# Editing a nanobody against a Streptomyces family I36 peptidase inhibitor

The nanobody covered a patch of β-strands and adjoining loops on its target, a peptidase inhibitor family I36 protein from Streptomyces. Aromatic and aliphatic side chains lay among glycines and a few polar and charged residues, and a stretch of loop backbone was open to hydrogen bonding.

Target sequence: MRRAVHIKAAATALAGAAAFCLLKPAPAVASTAYGCDWPKVCFYLTGDDWSRRAPTAGYEDITRHFQELGPRSKGADWVFNSRNDDRALIRYTFGGRTGEVCLGPNKSLSLGAHTTVTHIKIEDSRAC

Starting nanobody: QVQLQESGGGLVQAGGSLRLSCAASGSTSNINIMGWYRQAPGKLRELVAAIHFLGLTNYADSVKGRFTISRDNAKNTVYLQMNSLKAEDTAVYYCNAIVPVGGKFVNYWGQGTQVTVSS

A model of the two together, with the target as the first chain:
């Protein structure tokens, strides 16, 4: 009789230890990878801007339609998506033709010389 | 470092066809654009055709409808199919690759292959 009651009291101590072992991720996880603050999709006009971790523009709204890029993002050489759960569709031109590429969460993109990024649409979906 | 090796040039009659090949070797995983330029004697080097790693193509107006650029990713090779050749297409053809390195775009060039179109 006395030993069965002892086991139920020990379960309370295990619950406290389990809570400690299930600690949330550390707050030291910066949302500023490449100088891009969460939840932005950041644009870098030049490779120097990219190397300096100094985005020249950022977008964070989920929209139904493509947004035209402004003068600090149009033609950017690098794009970084700091979002964790949302993809960014990037419209671009090459040789007078229009293309579209999906930039998944926490991914970067450089389309190269002779390309011009022109539009962005952030979507509430992580999968490309 | 990317090395480019052209092949497939030669002498062909007007109206004929040639296929140029360019094999890329070295650090090829990050090539953004591959393409073909040509230079005739006394002229500047000009773009002929380019292909983006996402599949879009760009052609000079003078070759649209006659030339086709394509890529075989398994072989790291680009091709230029040249049909309906004209005397004006006579030039040295150079393969080009554009690679992002340290935030800049670096151009690599092949040694060139001669294409001569006889009438």
């Amino acid at each position: 009789m006395r030993r069965a009651v002892h086991i139920k009291a020990a379960a309370t101590a295990l619950a406290g230890a389990a809570a400690f072992c299930l600690l949330k991720p550390a707050p030291a996880v910066a949302s500023t990878a490449y100088g891009c603050d969460w939840p932005k999709v950041c644009f870098y006009l030049t490779g120097d801007d990219w190397s300096r971790r100094a985005p020249t523009a950022g977008y964070e709204d989920i929209t139904r339609h493509f947004q035209e890029l402004g003068p600090r993002s149009k033609g950017a050489d690098w794009v970084f998506n700091s979002r964790n759960d949302d993809r960014a569709l990037i419209r671009y031109t090459f040789g007078g033709r229009t293309g579209e590429v999906c930039l998944g969460p926490n991914k970067s993109l450089s389309l190269g010389a002779h390309t011009t990024v022109t539009h962005i649409k952030i979507e509430d979906s992580r999968a490309c | 470092q990317v090395q480019l090796q052209e092949s497939g040039g030669g002498l062909v009659q007007a109206g004929g066809s040639l296929r140029l090949s360019c094999a890329a070797s070295g650090s090829t995983s990050n090539i953004n654009i591959m393409g073909w330029y040509r230079q005739a004697p006394g002229k500047l080097r000009e773009l002929v055709a380019a292909i983006h790693f996402l599949g879009l193509t760009n052609y000079a107006d003078s070759v649209k409808g006659r030339f086709t650029i394509s890529r075989d990713n398994a072989k790291n090779t680009v091709y230029l199919q040249m049909n309906s050749l004209k005397a004006e297409d006579t030039a040295v053809y150079y393969c080009n690759a554009i690679v992002p390195v340290g935030g800049k775009f670096v151009n690599y060039w092949g040694q060139g292959t001669q294409v001569t179109v006889s009438s």

Every structure and binding effect described here was predicted by computation rather than measured. Residues are numbered sequentially along each chain, with no antibody numbering scheme.

In the starting model, CDR1 of the nanobody set Asn32 against the target's Gly112, with hydrogen bonds to the backbone of Ser110 and Leu111, and laid Ile33 on the target's Phe94 and His114. In CDR2, His52 sat against target residues Phe94 and Leu111 and bonded to the backbone of the latter, which binder Phe53 also touched. The binder's Leu54, Leu56 and Asn58 spread across the target's Tyr92, Phe94, Gly95, Arg97 and Val101. From CDR3, Ile98 met target Ala113, and Phe105 covered target Asp77, Gly112 and Ala113.

A script chose the edits. Each mutant was made from the best design so far, called the working design, and was compared with it.

## F105W

Replacing Phe105 in CDR3 with tryptophan was predicted to weaken binding. The indole still lay on the target's Gly112 and Ala113 but no longer reached Asp77. Elsewhere, binder Asn32 came away from target Gly112, and binder Phe53 from target Leu111. The larger ring may have seated differently and disturbed the fit along this target loop. The starting nanobody remained the working design.

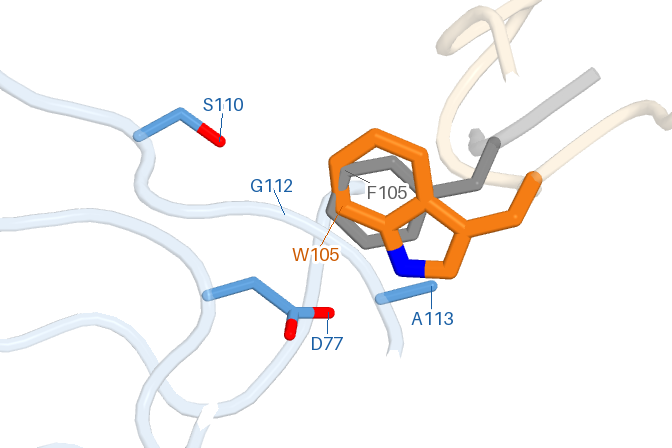
F105W is shown with the old side chain in gray, the new one in orange, and target residues Asp77, Ser110, Gly112 and Ala113 in blue. These views use one predicted model apiece and draw its polar contacts as dashes; the text follows the consensus of the predictions, so the two can differ.

## F53Y and G102S

The mutant combining F53Y in CDR2 with G102S in CDR3 was favored by the calculation. Phe53 had rested on target Leu111, whereas the tyrosine only grazed the target's Leu109, Ser110 and Leu111. Binder position 102 brushed target Ser51 both before and after.

The clearest gain was at an unedited residue, binder Lys104, which formed a salt bridge with target Asp48. Serine is less flexible than glycine and might have steadied CDR3, but the edits came together, so neither could be credited alone. Both were carried forward.

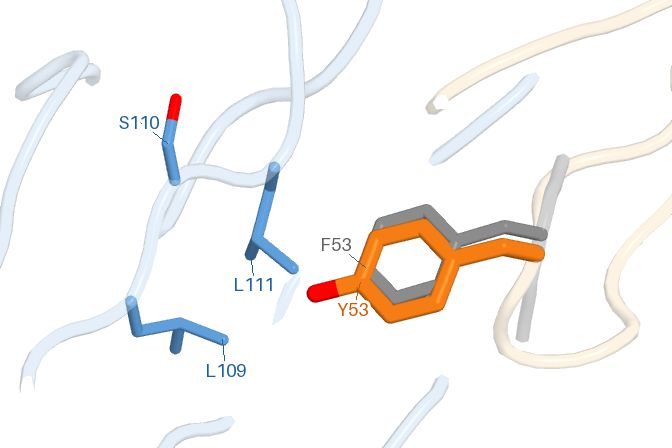
F53Y is shown beside target residues Leu109, Ser110 and Leu111.

## F105L

With leucine in place of Phe105, the nanobody was predicted to bind much more weakly. The phenyl ring had covered the target's Asp77, Gly112 and Ala113, while leucine found no lasting contact, and binder His52 also stopped packing against target Leu111. Glycine and alanine leave a shallow surface with exposed backbone, which probably suited a flat ring better than a shorter, branched side chain. Phe105 was retained.

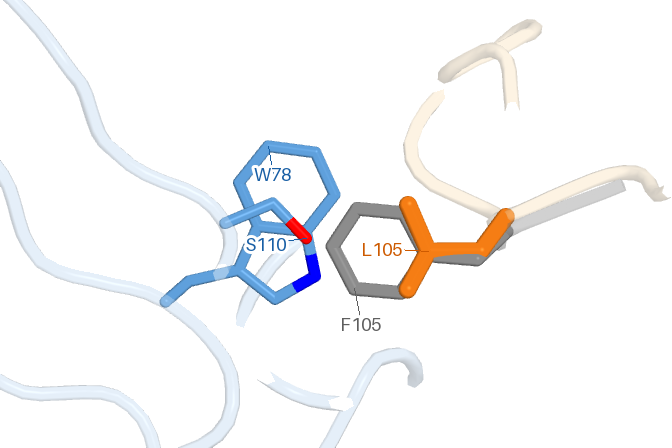
F105L is shown near target Trp78 and Ser110, with the old binder laid onto the new pose.

## L54F

The CDR2 edit L54F was expected to reduce affinity. Leu54 had nestled among the target's Tyr92, Val101 and Leu111. Phenylalanine kept the latter two but exchanged Tyr92 for Leu109. Since both side chains are hydrophobic, the difference probably lay in shape, with the rigid ring unable to fill the space as leucine had. The edit was dropped.

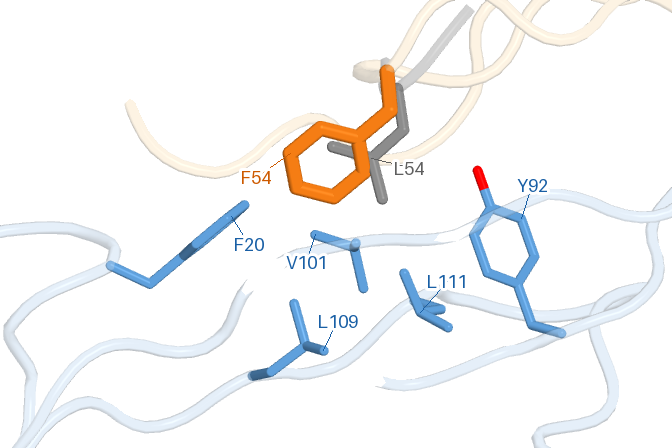
L54F is shown with target residues Phe20, Tyr92, Val101, Leu109 and Leu111.

## P100M

The calculation disfavored methionine in place of Pro100 in CDR3. Proline had only skimmed target Trp78, and methionine packed properly against it. However, binder His52 lost both its packing on target Leu111 and its hydrogen bond to that residue's backbone. Proline restricts the main chain, so removing it may have altered the loop and the seating of the nanobody, at a cost greater than the local gain. The working design kept its proline.

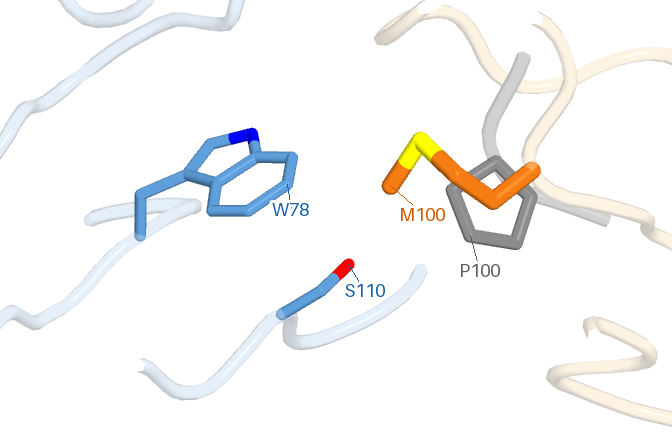
P100M is shown next to target residues Trp78 and Ser110.

## F105Y

Adding a hydroxyl to the binder's Phe105, through F105Y, was predicted to be harmful. Tyrosine covered the same target residues, Asp77, Gly112 and Ala113, and binder Asn32 even gained a hydrogen bond to the backbone of target Gly112. The contacts therefore did not explain the result. One possibility was that the hydroxyl lost access to water without finding a good partner. Phenylalanine stayed.

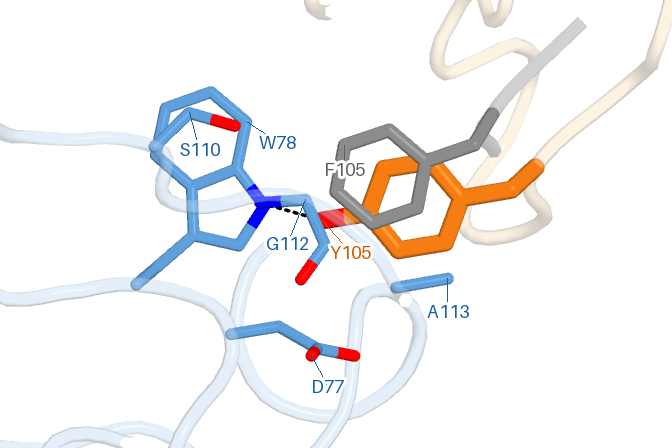
F105Y is shown among target residues Asp77, Trp78, Ser110, Gly112 and Ala113.

## L56P and I98T

Together, L56P in CDR2 and I98T in CDR3 were expected to lower affinity. Leu56 had stretched across the target's Tyr92, Phe94, Arg97, Thr98 and Gly99, of which proline reached only Tyr92. Ile98 had lightly touched target His114, and threonine made no consistent contact. Binder Phe105 picked up target Trp78, while binder His52 lost its packing against target Leu111.

The shrunken footprint at position 56 was a plausible cause, particularly as proline also constrains the backbone, but this mutant could not separate the two edits. Neither was kept.

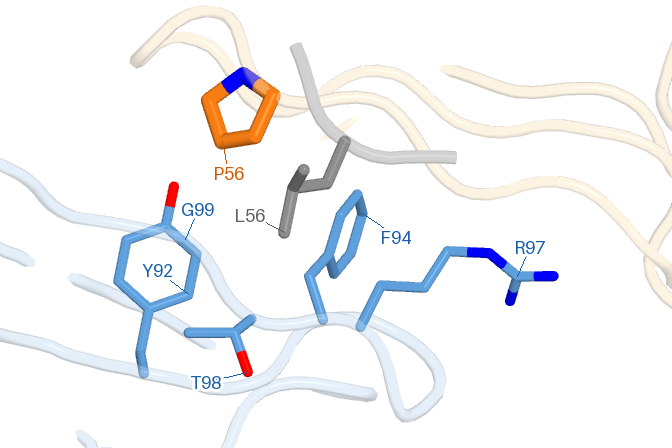
L56P is shown with target residues Tyr92, Phe94, Arg97, Thr98 and Gly99.

## P100K

Lysine at binder position 100 was strongly disfavored by the calculation. Where proline had made glancing contact with target Trp78, the mutant could not be placed on the target with confidence, so there were no new contacts to interpret. As with methionine, the loss of proline's rigidity may have mattered, and bringing a charge close to the interface may have added a further penalty. The edit was discarded.

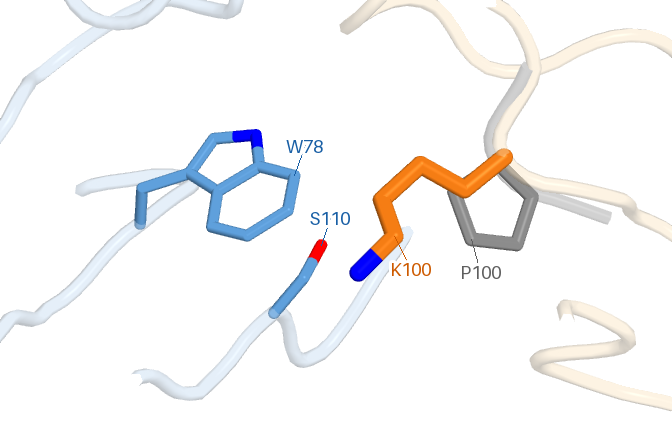
P100K is shown with target residues Trp78 and Ser110.

## L54Y

The L54Y mutant was predicted to bind more weakly than the working design. Of leucine's partners on the target, Tyr92, Val101 and Leu111, tyrosine held only Val101, and it leaned onto Leu109 instead. This resembled the shift seen with phenylalanine and suggested that an aromatic ring fitted this site poorly. Leu54 remained.

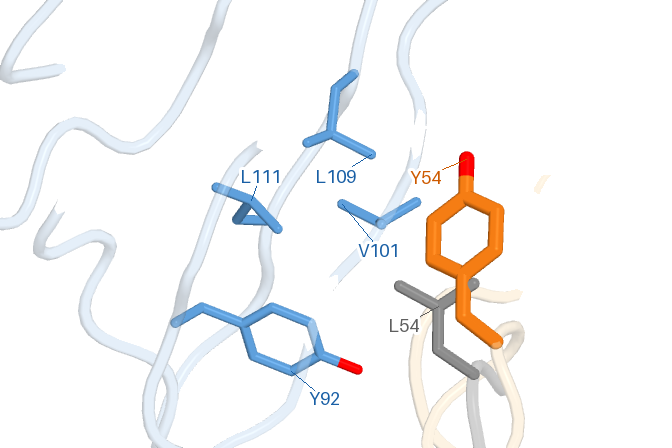
L54Y is shown beside target residues Tyr92, Val101, Leu109 and Leu111.

## H52Y

Changing His52 in CDR2 to tyrosine was expected to reduce affinity sharply. Histidine had both packed against the target's Phe94 and Leu111 and hydrogen-bonded to the Leu111 backbone. With tyrosine, no reliable binding arrangement emerged. The compact imidazole probably placed a polar atom at a distance that the longer phenol could not reproduce. His52 was kept.

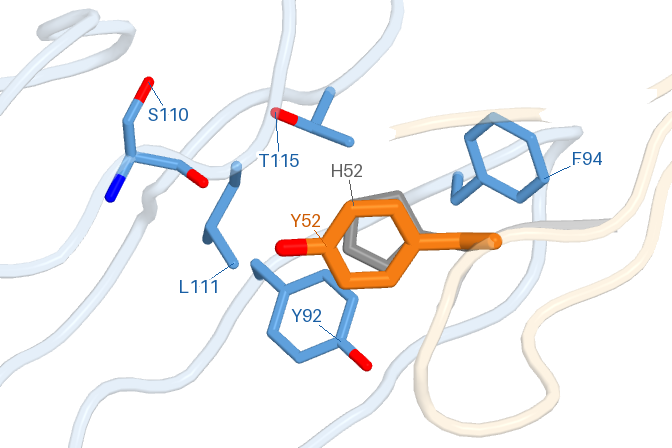
The H52Y mutant is laid onto the earlier design's pose, with target residues Tyr92, Phe94, Ser110, Leu111 and Thr115.

## L54M

Methionine in place of the binder's Leu54 was predicted to be harmful. It preserved the contacts with target Tyr92 and Val101 but traded Leu111 for Leu109. Like both aromatic replacements, it was longer than leucine, reached target Leu109 and gave up part of the original site. The position seemed to prefer leucine's compact, branched shape, and the working design was unchanged.

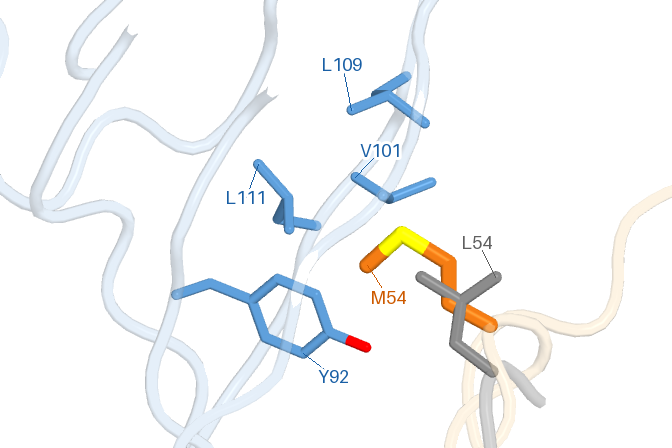
L54M is shown among target residues Tyr92, Val101, Leu109 and Leu111.

## I98L

The conservative CDR3 edit I98L was predicted to tighten binding. Locally, little happened: isoleucine had grazed target His114, and leucine grazed target Ala113. Further along the loop, however, binder Phe105 gained packing against target Trp78. Moving the side-chain branch away from the backbone may have let CDR3 settle differently. The same Trp78 contact had appeared in the disfavored L56P and I98T mutant, so it did not guarantee a gain. I98L joined F53Y and G102S in the working design.

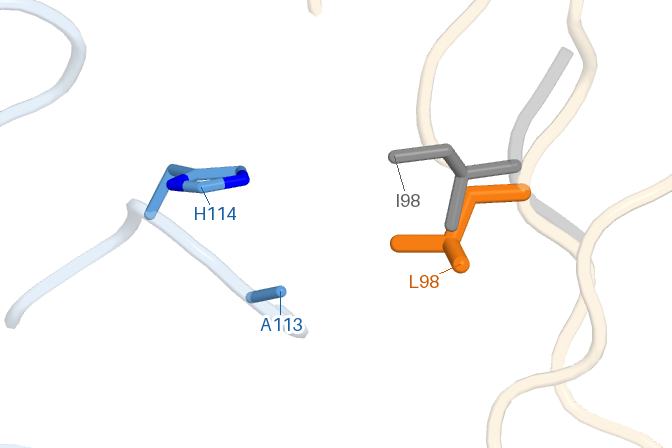
I98L is shown near target residues Ala113 and His114.

## I51S

Replacing Ile51 in CDR2 with serine was expected to enhance affinity. Isoleucine had made only marginal contact with target Phe94, and serine had no persistent partner on the target. The gains all appeared in CDR3: the backbone of binder Gly103 hydrogen-bonded to target Trp78, binder Lys104 lay against target Gly47, and binder Phe105 reached target Ser110. The effect was presumably indirect, perhaps a change in how the loops were supported, although the contacts did not reveal the route. I51S was carried forward.

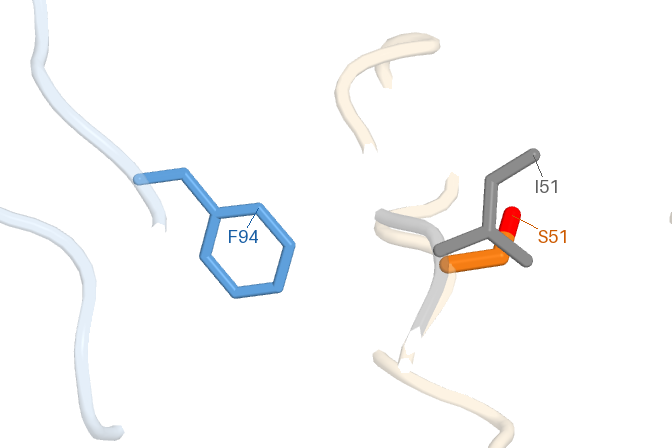
I51S is shown with target residue Phe94.

## Y53I

The Y53I mutant was predicted to bind far more weakly. In the working design, binder Tyr53 by now made a hydrogen bond to the backbone of target Ser110. Isoleucine, whose side chain cannot form one, lost steady contact with the target. The bond from binder Gly103 to target Trp78 also disappeared, as did the packing of binder Lys104 on target Gly47. Tyrosine's reach and hydroxyl may have helped to hold an orientation that let CDR3 engage. Tyr53 stayed.

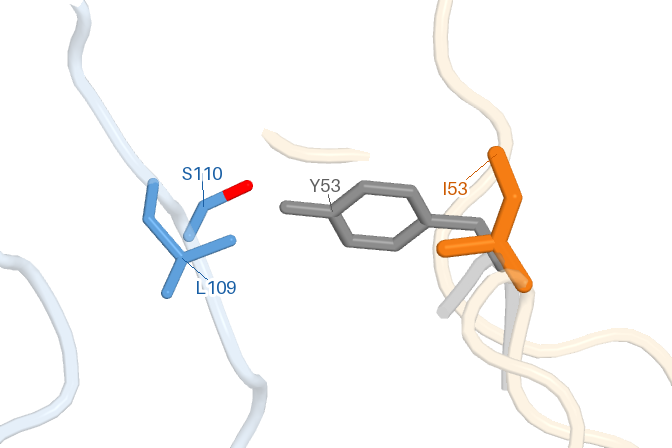
Y53I is shown beside target residues Leu109 and Ser110.

## H52L

Leucine at binder position 52 was predicted to be very harmful. His52 had been resting on target Phe94 and hydrogen-bonding to target Thr115 and the Leu111 backbone, whereas the mutant yielded no trustworthy model of the complex. Taken with H52Y, this suggested that neither an aromatic ring nor hydrophobic bulk was enough, and that the site depended on histidine's combination of size and polar nitrogens. The edit was rejected.

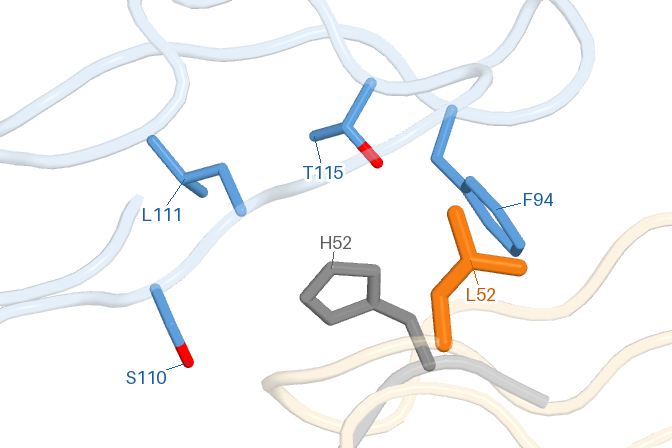
The H52L mutant is laid onto the earlier design's pose, with target residues Phe94, Ser110, Leu111 and Thr115.

## T57N

The CDR2 edit T57N was predicted to be harmless, leaving binding about the same. Threonine and asparagine alike only brushed the target's Phe94 and Arg97, so exchanging one small polar side chain for another probably changed little. With no advantage to the edit, Thr57 was retained.

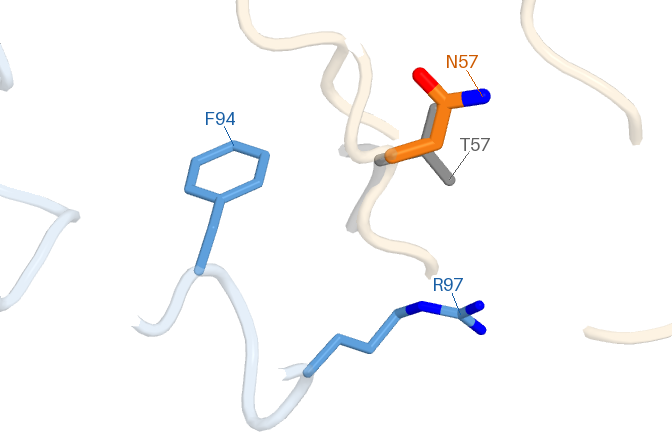
T57N is shown near target residues Phe94 and Arg97.

## The design with I51S, F53Y, I98L and G102S

The best design overall carried I51S, F53Y, I98L and G102S. It was predicted to bind much more tightly than the starting nanobody, although confidence in its modelled interface was only moderate.

Final nanobody: QVQLQESGGGLVQAGGSLRLSCAASGSTSNINIMGWYRQAPGKLRELVAASHYLGLTNYADSVKGRFTISRDNAKNTVYLQMNSLKAEDTAVYYCNALVPVSGKFVNYWGQGTQVTVSS

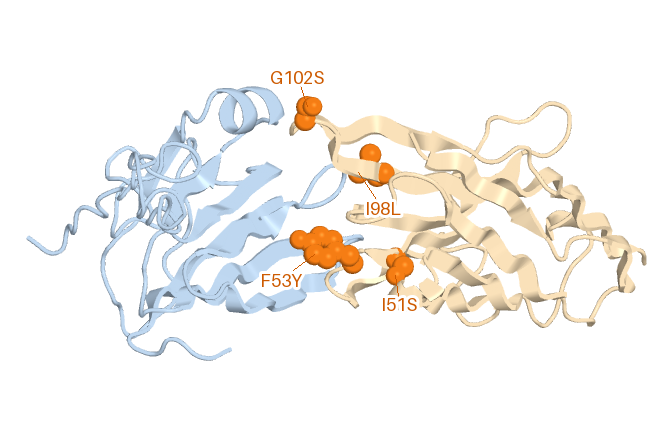
The whole final complex is shown with the target in pale blue, the binder in pale orange, and the side chains that differ from the start as orange spheres.

## What this target wanted from a binder

The predictions favored polar partners for the exposed backbone of the target's Ser110 and Leu111, supplied by the binder's Asn32, His52 and Tyr53. Beside them, they favored compact hydrophobic side chains on the strands, with binder Leu54 on target Tyr92 and Val101, and binder Leu56 across target Tyr92, Phe94 and Arg97 to Gly99. The binder's Ile33 and Asn58 also covered target Phe94, though, like Asn32, they were never varied.

In CDR3, the preferred arrangement had a plain phenyl ring at position 105, lying over the target's Asp77, Trp78, Ser110 and Gly112. Binder Pro100 sat against target Trp78, and binder Lys104 paired with target Asp48. Backbone hydrogen bonds linked binder Ser102 to target Ser51 and binder Gly103 to target Trp78. Serine at binder position 51 and leucine at 98 were also favored despite hardly meeting the target, which made residues just outside the interface worth exploring.

The calculations argued against longer side chains at binder position 54, against tryptophan, tyrosine or leucine at 105, and against giving up Pro100 or the hydrogen-bonding side chains of His52 and Tyr53. They favored designs that preserved the CDR2 footprint while bringing more of CDR3 onto the target.